# Substitutions in an 82-residue minibinder against Bacteroidota sigma-70

The target is the RNA polymerase subunit sigma-70 from Bacteroidota; the sequence shown may be a single domain of it.

Target sequence: MKQSELQEVQFTKILESHKKLVFKIANAYSRNKEDRQDLVQEVVLHLWKAFPKYDKKYSFSTWIYRIALNVSISYYRKEKTREKTYSGYQTQVEIINSEDLVFDKRLKQLYKFIDQLKSLDKAIIILYLEGLKNKEIADIMGMSITNVSTKMNRIKNKLSSNFESKK

Starting design, a minibinder: NKEAYELLKEMLEVSKELNEVFDDDEKWEEVFEKKDELSEKAEKLIEELDDENSEVYEYLSYQSNFFEDISSLEKAIKKVKQ

Here is the predicted structure of the unmutated complex.
Amino acid sequence: MKQSELQEVQFTKILESHKKLVFKIANAYSRNKEDRQDLVQEVVLHLWKAFPKYDKKYSFSTWIYRIALNVSISYYRKEKTREKTYSGYQTQVEIINSEDLVFDKRLKQLYKFIDQLKSLDKAIIILYLEGLKNKEIADIMGMSITNVSTKMNRIKNKLSSNFESKK
Amino acid sequence: NKEAYELLKEMLEVSKELNEVFDDDEKWEEVFEKKDELSEKAEKLIEELDDENSEVYEYLSYQSNFFEDISSLEKAIKKVKQ
Repeated sequence: MKQSELQEVQFTKILESHKKLVFKIANAYSRNKEDRQDLVQEVVLHLWKAFPKYDKKYSFSTWIYRIALNVSISYYRKEKTREKTYSGYQTQVEIINSEDLVFDKRLKQLYKFIDQLKSLDKAIIILYLEGLKNKEIADIMGMSITNVSTKMNRIKNKLSSNFESKK
Repeated sequence: NKEAYELLKEMLEVSKELNEVFDDDEKWEEVFEKKDELSEKAEKLIEELDDENSEVYEYLSYQSNFFEDISSLEKAIKKVKQ
């Protein structure tokens, strides 16, 4: 019991120091505030279950990225399947509320662009915006560096087209 | 042990397929669904194992998070096979 209490304290400290990362990923793969809260909880549960077997050869950030992205992509795909079953207005209801820190129209446009990307492209751009290099992104996503570079160039070209309509 | 070996081999094949179809978004999503199914099988197998079988639990639990490279999966398969 004391050893399990020490693991809980250690996990809590690591989670607190990476909370923004988890929220950022969950926000990209959820449609509204309630879904985001559910997805964050699901990510945290998976991190907790995996924590006793955490492999120290990976940094905590890399380990958290892998789990959070995997859970979030799985969640996002399952939600898209449910939306196809229920024809309704389930798309982008909370995009306005996700503007809590909106202070620049260009930043708002960037988040809209990211929201429209497919699951793999979302993951790649999120990691890029976190400052990760293609090698690090490849390690996290289980992709070759070449494949990451190919996808990254296409994402950047789409991004440039959206923002360079006028000089 | 045999079940874990076969499951890890299936996970390896899915990881290879994800890399092959990275440039086809629809196909990537379909293969990711296969990965999700394998992850569910791994969780069920882990629940059926005794907690004292930590070596098998370690490999299945770690690999169920998927974004592991192919060489690491191949090493895991060799260890479980023995």

Every structure and every binding outcome described here was computed, and none was measured.

## D23S

The starting design served as the first running best. Asp23 of the binder sits in the loop between its first and second helices, where its acidic side chain formed a salt bridge with the target's Arg154. This round replaced it with serine, which is shorter and uncharged.

The variant scored below the running best, so Asp23 stayed. Ser23 only grazed the target's Lys151 and no longer reached Arg154. Nearby, the binder's Asn19 lost its hydrogen bond to the backbone of the target's Gly142, and Phe22 lost its packing on Thr150. Farther off, Asp36 lost a salt bridge with Arg77, while Glu58 gained one with Lys53. The likeliest reason for the drop is the lost link to Arg154, which a small neutral side chain did not replace.

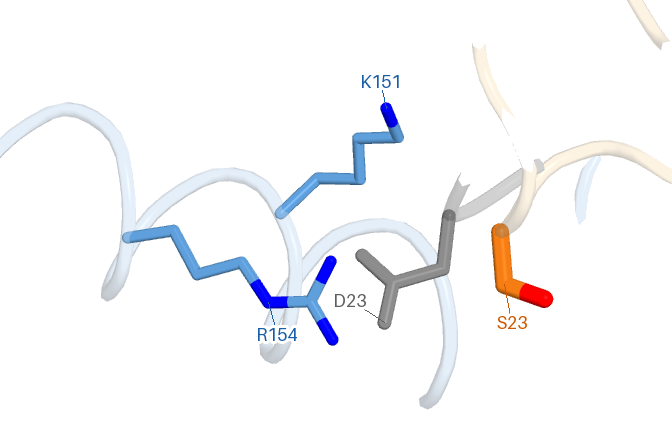
D23S in close-up, with the old side chain in gray, the new one in orange and the target's Lys151 and Arg154 in blue. Here and below, any dashes link polar atoms that lie close in one sampled model; the text follows the consensus of the predictions, so the two can differ.

## E29R

Glu29 lies on the binder's second helix. In the running best it packed on the target's Arg77 and made a hydrogen bond to Ser119. The substitution put arginine there, reversing the charge.

Predicted affinity decreased sharply, and Glu29 was kept. The model gave no trustworthy placement for the variant on the target, so there are no new contacts to read. A probable cause is charge: a second arginine beside the target's Arg77 would be expected to repel it, where glutamate could attract it.

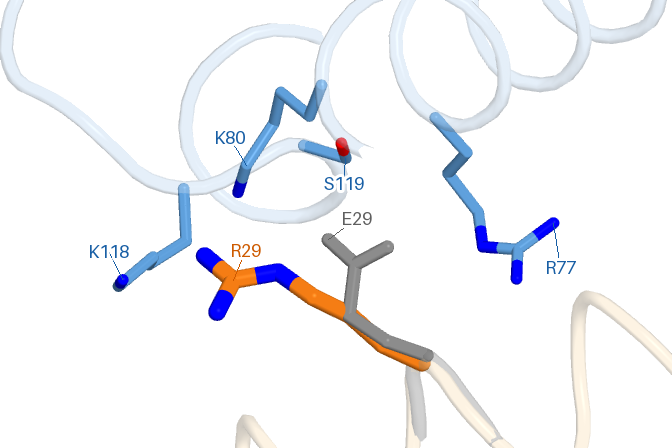
E29R laid onto the earlier design's pose, with the target's Arg77, Lys80, Lys118 and Ser119.

## E33D

Glu33 sits one helical turn after Glu29. It packed on the target's Arg77 and formed a salt bridge with it. Aspartate keeps the negative charge on a side chain one carbon shorter.

This variant was superior by the score and became the running best, so Asp33 was carried forward. Asp33 kept the salt bridge with Arg77 but not the packing. Around it, Glu29 came to pack on the target's Lys118, Tyr62 on Asp55 and Phe66 on Arg66, while Asp36 gave up its salt bridge with Arg77. These contacts show that the shorter acid was tolerated, but they do not clearly explain why it scored higher.

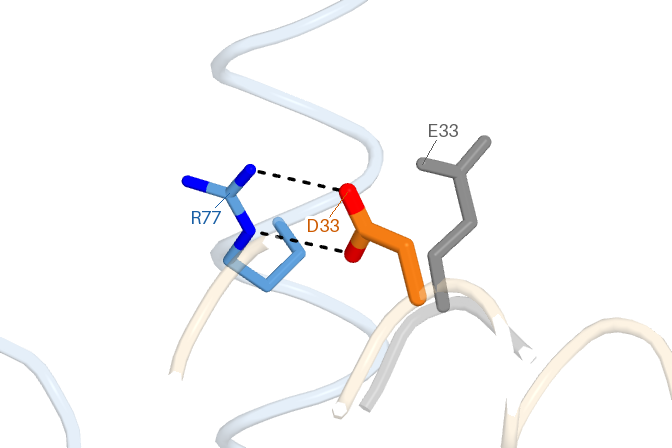
E33D in close-up beside the target's Arg77.

## W28L

Trp28, also on the second helix, packed its large aromatic side chain on the target's Ile73 and Leu120. Leucine is still hydrophobic, but smaller and not aromatic.

The modelled interaction got much weaker, and the tryptophan was retained. Leu28 still packed on Leu120 but lost Ile73, and the whole binder shifted in its predicted position. Glu29 lost its packing on Arg77 and Lys118 and its hydrogen bond to the backbone of Ser119. Phe32 picked up packing on Arg77 and Leu120, and Asn19 a hydrogen bond to Asn147, without making up the difference. Leucine was probably too small to cover both of the target's hydrophobic residues.

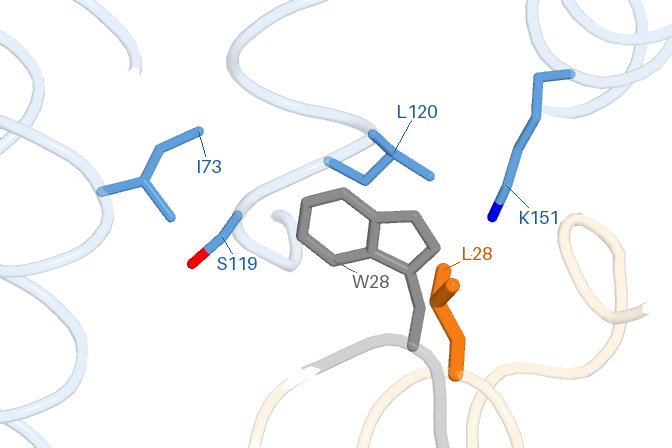
W28L in close-up, with the target's Ile73, Ser119, Leu120 and Lys151.

## D23Q

This round returned to the loop position whose aspartate formed a salt bridge with the target's Arg154. Glutamine is longer than aspartate and polar, but carries no charge.

The score was practically unchanged, and the running best stayed as it was. The salt bridge was gone, but the backbone of Gln23 made a hydrogen bond to Arg154. Phe22 lost its packing on Lys151, and the backbone of Phe67 lost a hydrogen bond to Arg66. Retaining some polar link to Arg154, even without the charge, may be why this variant held level where serine had not.

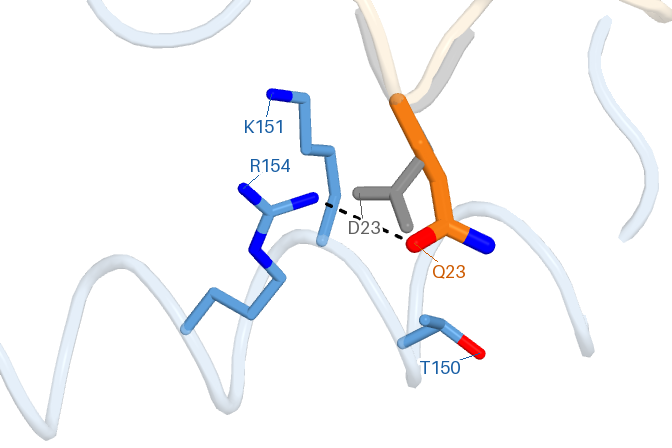
D23Q in close-up, with the target's Thr150, Lys151 and Arg154.

## D23E

At the same position, glutamate keeps the negative charge of aspartate and adds one carbon of length. The residue being replaced was again Asp23, with its salt bridge to the target's Arg154.

The two designs came out about even, so Asp23 remained in the running best. Glu23 formed the same salt bridge with Arg154, and no other contact changed notably. The matching charge and the preserved partner fit the level result.

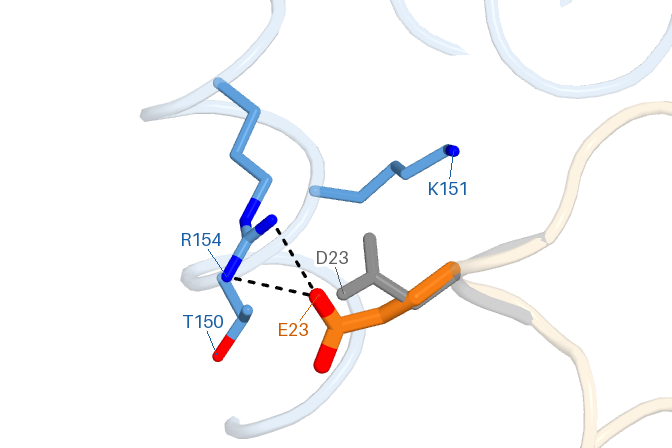
D23E in close-up, with the target's Thr150, Lys151 and Arg154.

## F66Q

Phe66 of the binder lies in the loop after its third helix, where it packed on the target's Arg66 and Ile67. Glutamine gives up the aromatic ring for a polar side chain.

The variant was predicted to bind better than the running best and replaced it, carrying Gln66 forward alongside Asp33. Gln66 still packed on both Arg66 and Ile67 and added a hydrogen bond to Arg66. Tyr62 gained packing on the target's Lys53, which Glu58 lost, and Asn65 gained packing on His46. The improvement plausibly came from a polar side chain meeting a polar, charged partner without losing the existing contact.

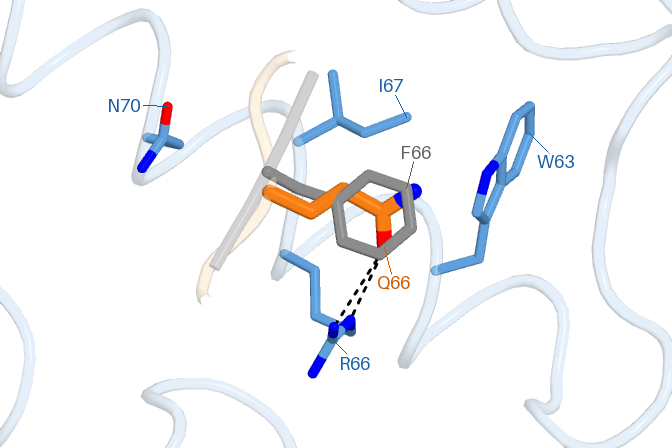
F66Q in close-up, with the target's Trp63, Arg66, Ile67 and Asn70.

## N19Y + E29L

Two substitutions were made together. Asn19, near the end of the first helix, made a hydrogen bond to the backbone of the target's Gly142, and its own backbone made another to Asn147. Glu29 by now packed on the target's Arg77, Lys118 and Ser119, formed a salt bridge with Arg77, and made hydrogen bonds to Ser119 and its backbone. Tyrosine went in at 19 and leucine at 29.

The pair scored far below the running best, and neither change was kept. No reliable placement on the target emerged, so new contacts cannot be described. Leucine cannot supply the charge or hydrogen bonds of Glu29, which probably contributed, but the round does not separate its effect from that of Tyr19.

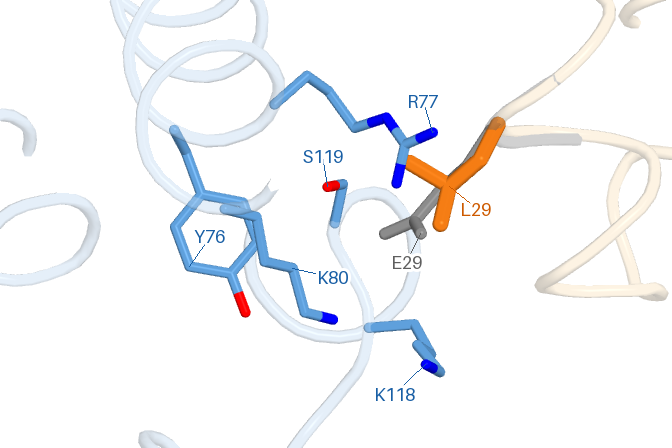
E29L, from the N19Y + E29L pair, laid onto the earlier design's pose with the target's Tyr76, Arg77, Lys80, Lys118 and Ser119.

## F22V

Phe22, in the loop before the second helix, packed on the target's Met143, Asn147, Thr150 and Lys151, and its backbone made a hydrogen bond to Lys151. Valine is hydrophobic too, but much smaller and without a ring.

Neither design had a real advantage by the score, and Phe22 stayed. Val22 packed on Met143, Asn147 and Leu120 and kept the backbone hydrogen bond to Lys151, but lost Thr150 and the packing on Lys151. Elsewhere, Asp69 gained a hydrogen bond to the target's Tyr58. The even result suggests that a modest hydrophobic side chain can serve here.

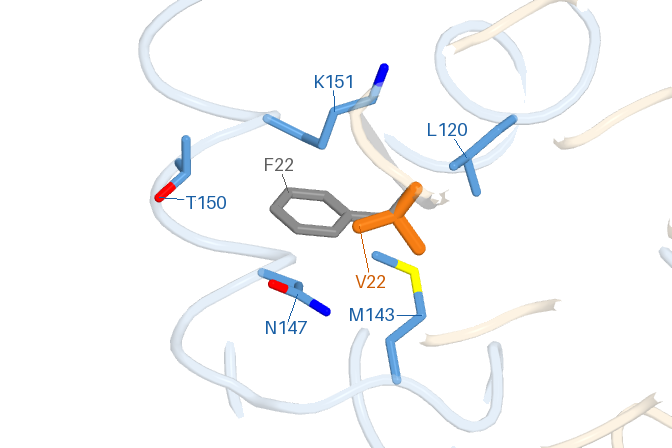
F22V in close-up, with the target's Leu120, Met143, Asn147, Thr150 and Lys151.

## D25R

Asp25 sits near the start of the second helix. It packed on the target's Lys118 and formed salt bridges with Lys151 and Lys158, although it also lay close to Asp121, which has the same charge. Arginine reverses the charge at this point.

Predicted affinity fell by a wide margin, and Asp25 was retained. The variant had no dependable predicted position on the target. Like charge is the likely problem: an arginine here would face a cluster of lysines, and the proximity of a single aspartate evidently did not compensate.

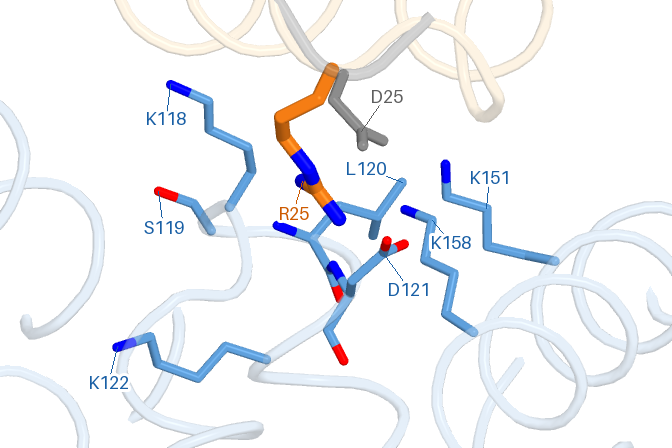
D25R laid onto the earlier design's pose, with the target's Lys118, Ser119, Leu120, Asp121, Lys122, Lys151 and Lys158.

## D25Y

The same aspartate, with its salt bridges to the target's Lys151 and Lys158, was next replaced by tyrosine, which is large, aromatic and neutral.

This variant was inferior by the score, and by a large amount, so the running best did not change. Tyr25 packed on the target's Lys118 and Asp121 and made a hydrogen bond to Asp121, but both salt bridges were gone. Asn19 gained a hydrogen bond to Asn147, while Glu29 lost its packing on Lys118 and Ser119 and its hydrogen bond to the backbone of Ser119. The loss of negative charge opposite the lysines probably outweighed what the ring gained.

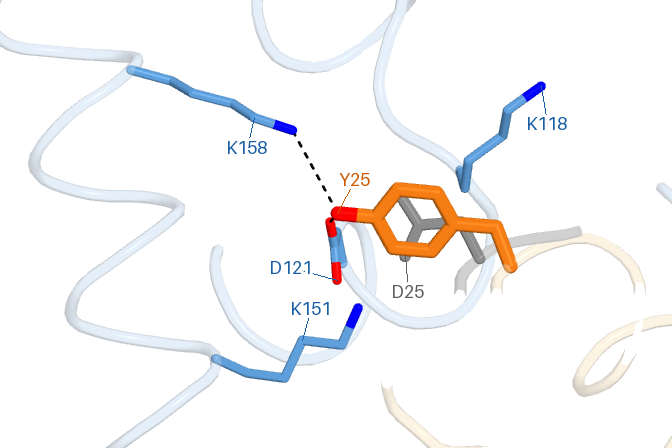
D25Y in close-up, with the target's Lys118, Asp121, Lys151 and Lys158.

## E29D

Here Glu29, with its packing on the target's Arg77, Lys118 and Ser119, its salt bridge to Arg77 and its hydrogen bonds to Ser119, gave way to aspartate. The charge stays, on a shorter side chain.

The score barely moved, and Glu29 was kept. Asp29 held on to its packing and salt bridge with Arg77 and its hydrogen bond to Ser119, but lost its packing on Lys118 and Ser119 and the hydrogen bond to the backbone of Ser119. Trp28 gained packing on Ser119, and Glu58 on Lys53. The surviving negative charge beside Arg77 likely accounts for the level result.

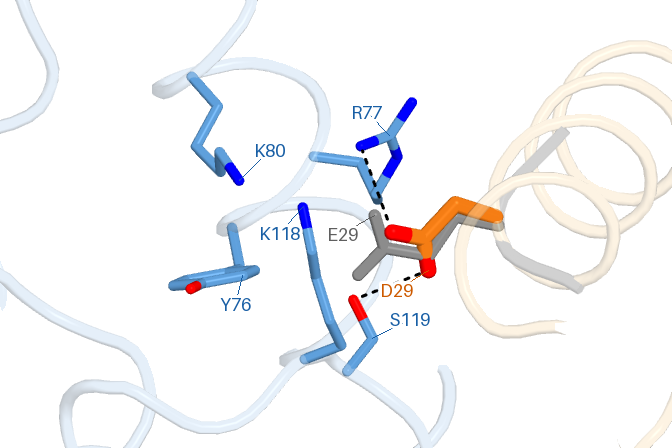
E29D in close-up, with the target's Tyr76, Arg77, Lys80, Lys118 and Ser119.

## Q66H

Gln66, carried in the running best, packed on the target's Arg66 and Ile67 and made a hydrogen bond to Arg66. Histidine is also polar, but has a ring in place of glutamine's flexible chain.

The modelled interaction became weaker, so Gln66 stayed. His66 packed only on Ile67 and made no contact with Arg66. Tyr62 lost its packing on Lys53, and Asn65 on His46. The missing hydrogen bond to Arg66 is the probable cause, which suggests that being polar is not enough at this position unless the side chain engages that arginine.

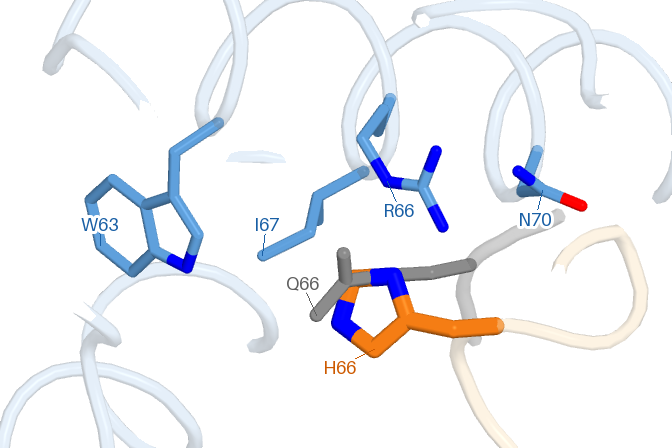
Q66H in close-up, with the target's Trp63, Arg66, Ile67 and Asn70.

## F67M

Phe67 follows in the same loop. It packed on the target's Leu69, Asn70, Ile73 and Met141, and its backbone made a hydrogen bond to Arg66. Methionine is hydrophobic, but flexible rather than aromatic.

The variant scored above the running best and took its place, so Met67 joined Asp33 and Gln66. Met67 kept all the earlier packing, added packing on Arg66, and gained a further hydrogen bond between its backbone and that of Arg66. The backbone of Glu68 also made a hydrogen bond to Arg66, and Asp69 one to Tyr58. Tyr62 lost its packing on Lys53, and Asn65 on His46. A flexible hydrophobic side chain may simply have suited this surface better than a rigid ring.

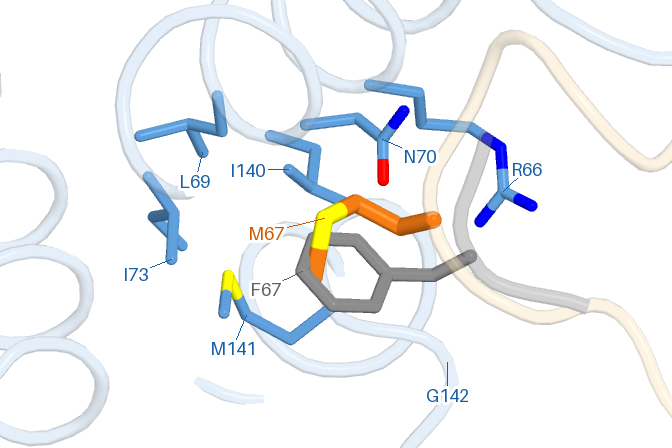
F67M in close-up, with the target's Arg66, Leu69, Asn70, Ile73, Ile140, Met141 and Gly142.

## N65S + D69E

This round paired two substitutions. Asn65, at the end of the third helix, made only light contact with the target's His46, Ile67 and Asn70. Asp69, in the following loop, formed a salt bridge with Lys57 and a hydrogen bond to Tyr58. Serine shortens the first, and glutamate lengthens the second while keeping its charge.

The pair was predicted to bind worse, and neither substitution was carried forward. Ser65 touched Ala50, Ile67 and Asn70 just as lightly. Glu69 kept the salt bridge with Lys57 but lost the hydrogen bond to Tyr58. Between them, Met67 lost its backbone-to-backbone hydrogen bond with Arg66, and Glu68 its backbone hydrogen bond to the same residue. Those losses fit the lower score, but this round alone cannot assign them to either change.

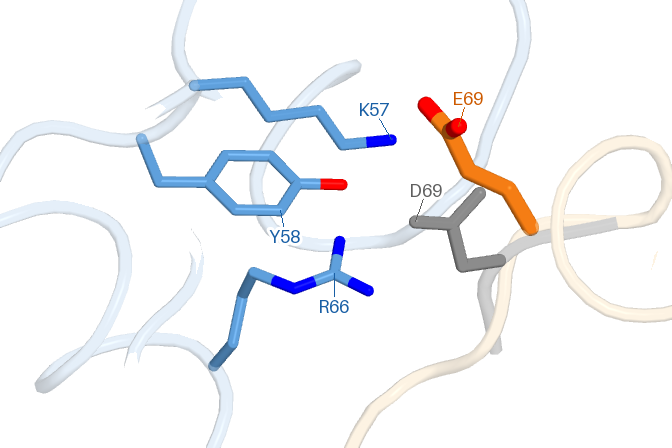
D69E, from the N65S + D69E pair, with the target's Lys57, Tyr58 and Arg66.

## D69E

The glutamate at 69 was then modelled alone, with Asn65 left in place. It again replaced an aspartate that held the target's Lys57 by a salt bridge and Tyr58 by a hydrogen bond.

Predicted affinity decreased, and Asp69 remained. Glu69 kept both partners and added a salt bridge with Arg66. However, Gln66 lost its hydrogen bond to Arg66, and Met67 lost its backbone-to-backbone hydrogen bond with Arg66 and its packing on Leu69; Asn65 gained packing on Ala50. The longer acid seems to have disturbed the neighboring loop contacts. D69E was therefore enough by itself to lower the score, while the effect of N65S remains unknown.

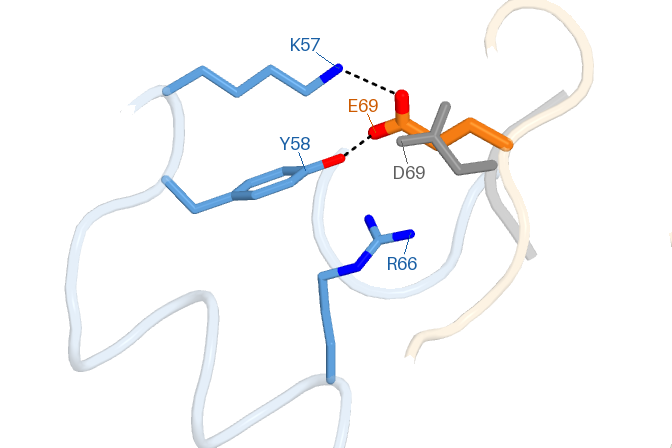
D69E on its own, with the target's Lys57, Tyr58 and Arg66.

## Y57K + S61F

Tyr57 and Ser61 both lie on the third helix, and neither had a lasting contact with the target in the running best. Lysine replaced the tyrosine, and phenylalanine replaced the serine.

Together they were superior by the score, and both were carried forward. Phe61 packed on the target's Lys49 and Ala50, whereas Lys57 still had no steady contact. Asn65 gained a hydrogen bond to His46, and Phe32 lost its packing on Asn70. The new hydrophobic contact from Phe61 is a reasonable explanation, but the substitutions were not tested apart, so a contribution from Lys57 cannot be excluded.

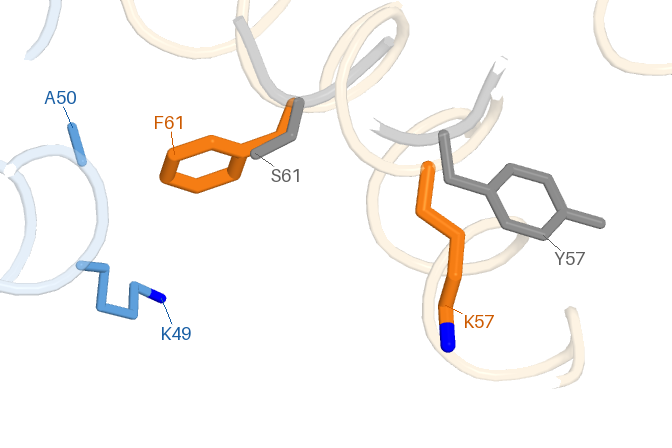
Y57K + S61F in close-up, with the target's Lys49 and Ala50.

## The best design

The last running best is the overall best. It combines E33D, F66Q, F67M, Y57K and S61F, and it scored far above the starting design, with a confidently predicted interface.

Final design: NKEAYELLKEMLEVSKELNEVFDDDEKWEEVFDKKDELSEKAEKLIEELDDENSEVKEYLFYQSNQMEDISSLEKAIKKVKQ

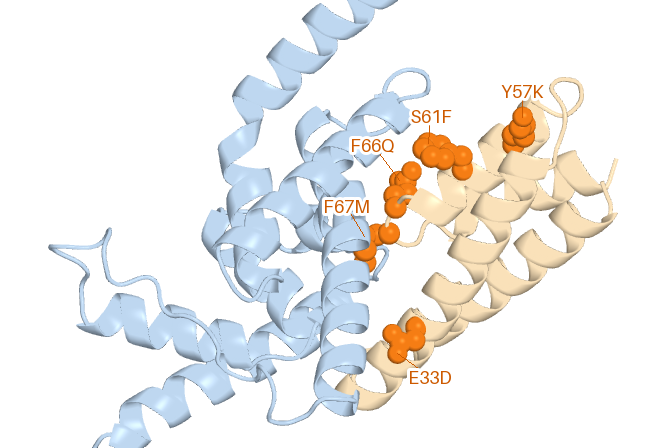
The whole final complex, with the target in pale blue, the binder in pale orange and the side chains that differ from the start as orange spheres.

## What this target wants from a binder

The predictions favor a second helix that carries negative charge to the target's basic residues. Position 25 needs an acid facing Lys118, Lys151 and Lys158; both arginine and tyrosine scored far lower there. Position 29 needs one near Arg77, and glutamate and aspartate scored alike. Arginine there was strongly disfavored, as was leucine, though leucine was tried only alongside N19Y. At 33, aspartate was preferred to glutamate.

Between those acids, position 28 favors tryptophan over leucine, to cover Ile73 and Leu120. In the loop before the helix, position 22 accepts phenylalanine or valine. Position 23 accepts aspartate, glutamate or glutamine, all of which stayed linked to Arg154, but not serine, which lost it.

The loop after the third helix gathers around Arg66. Glutamine at 66 was favored over phenylalanine and histidine, and methionine at 67 over phenylalanine. At 69, aspartate is the better acid, since glutamate came with lost contacts nearby. On the third helix, phenylalanine at 61 looks useful against Lys49 and Ala50, though its benefit has not been separated from that of Lys57.

The predictions advise against placing positive charge opposite the target's lysines and arginines, trimming the tryptophan, or assuming that two acids are interchangeable: length made little difference at 23 and 29, but it mattered at 33 and 69.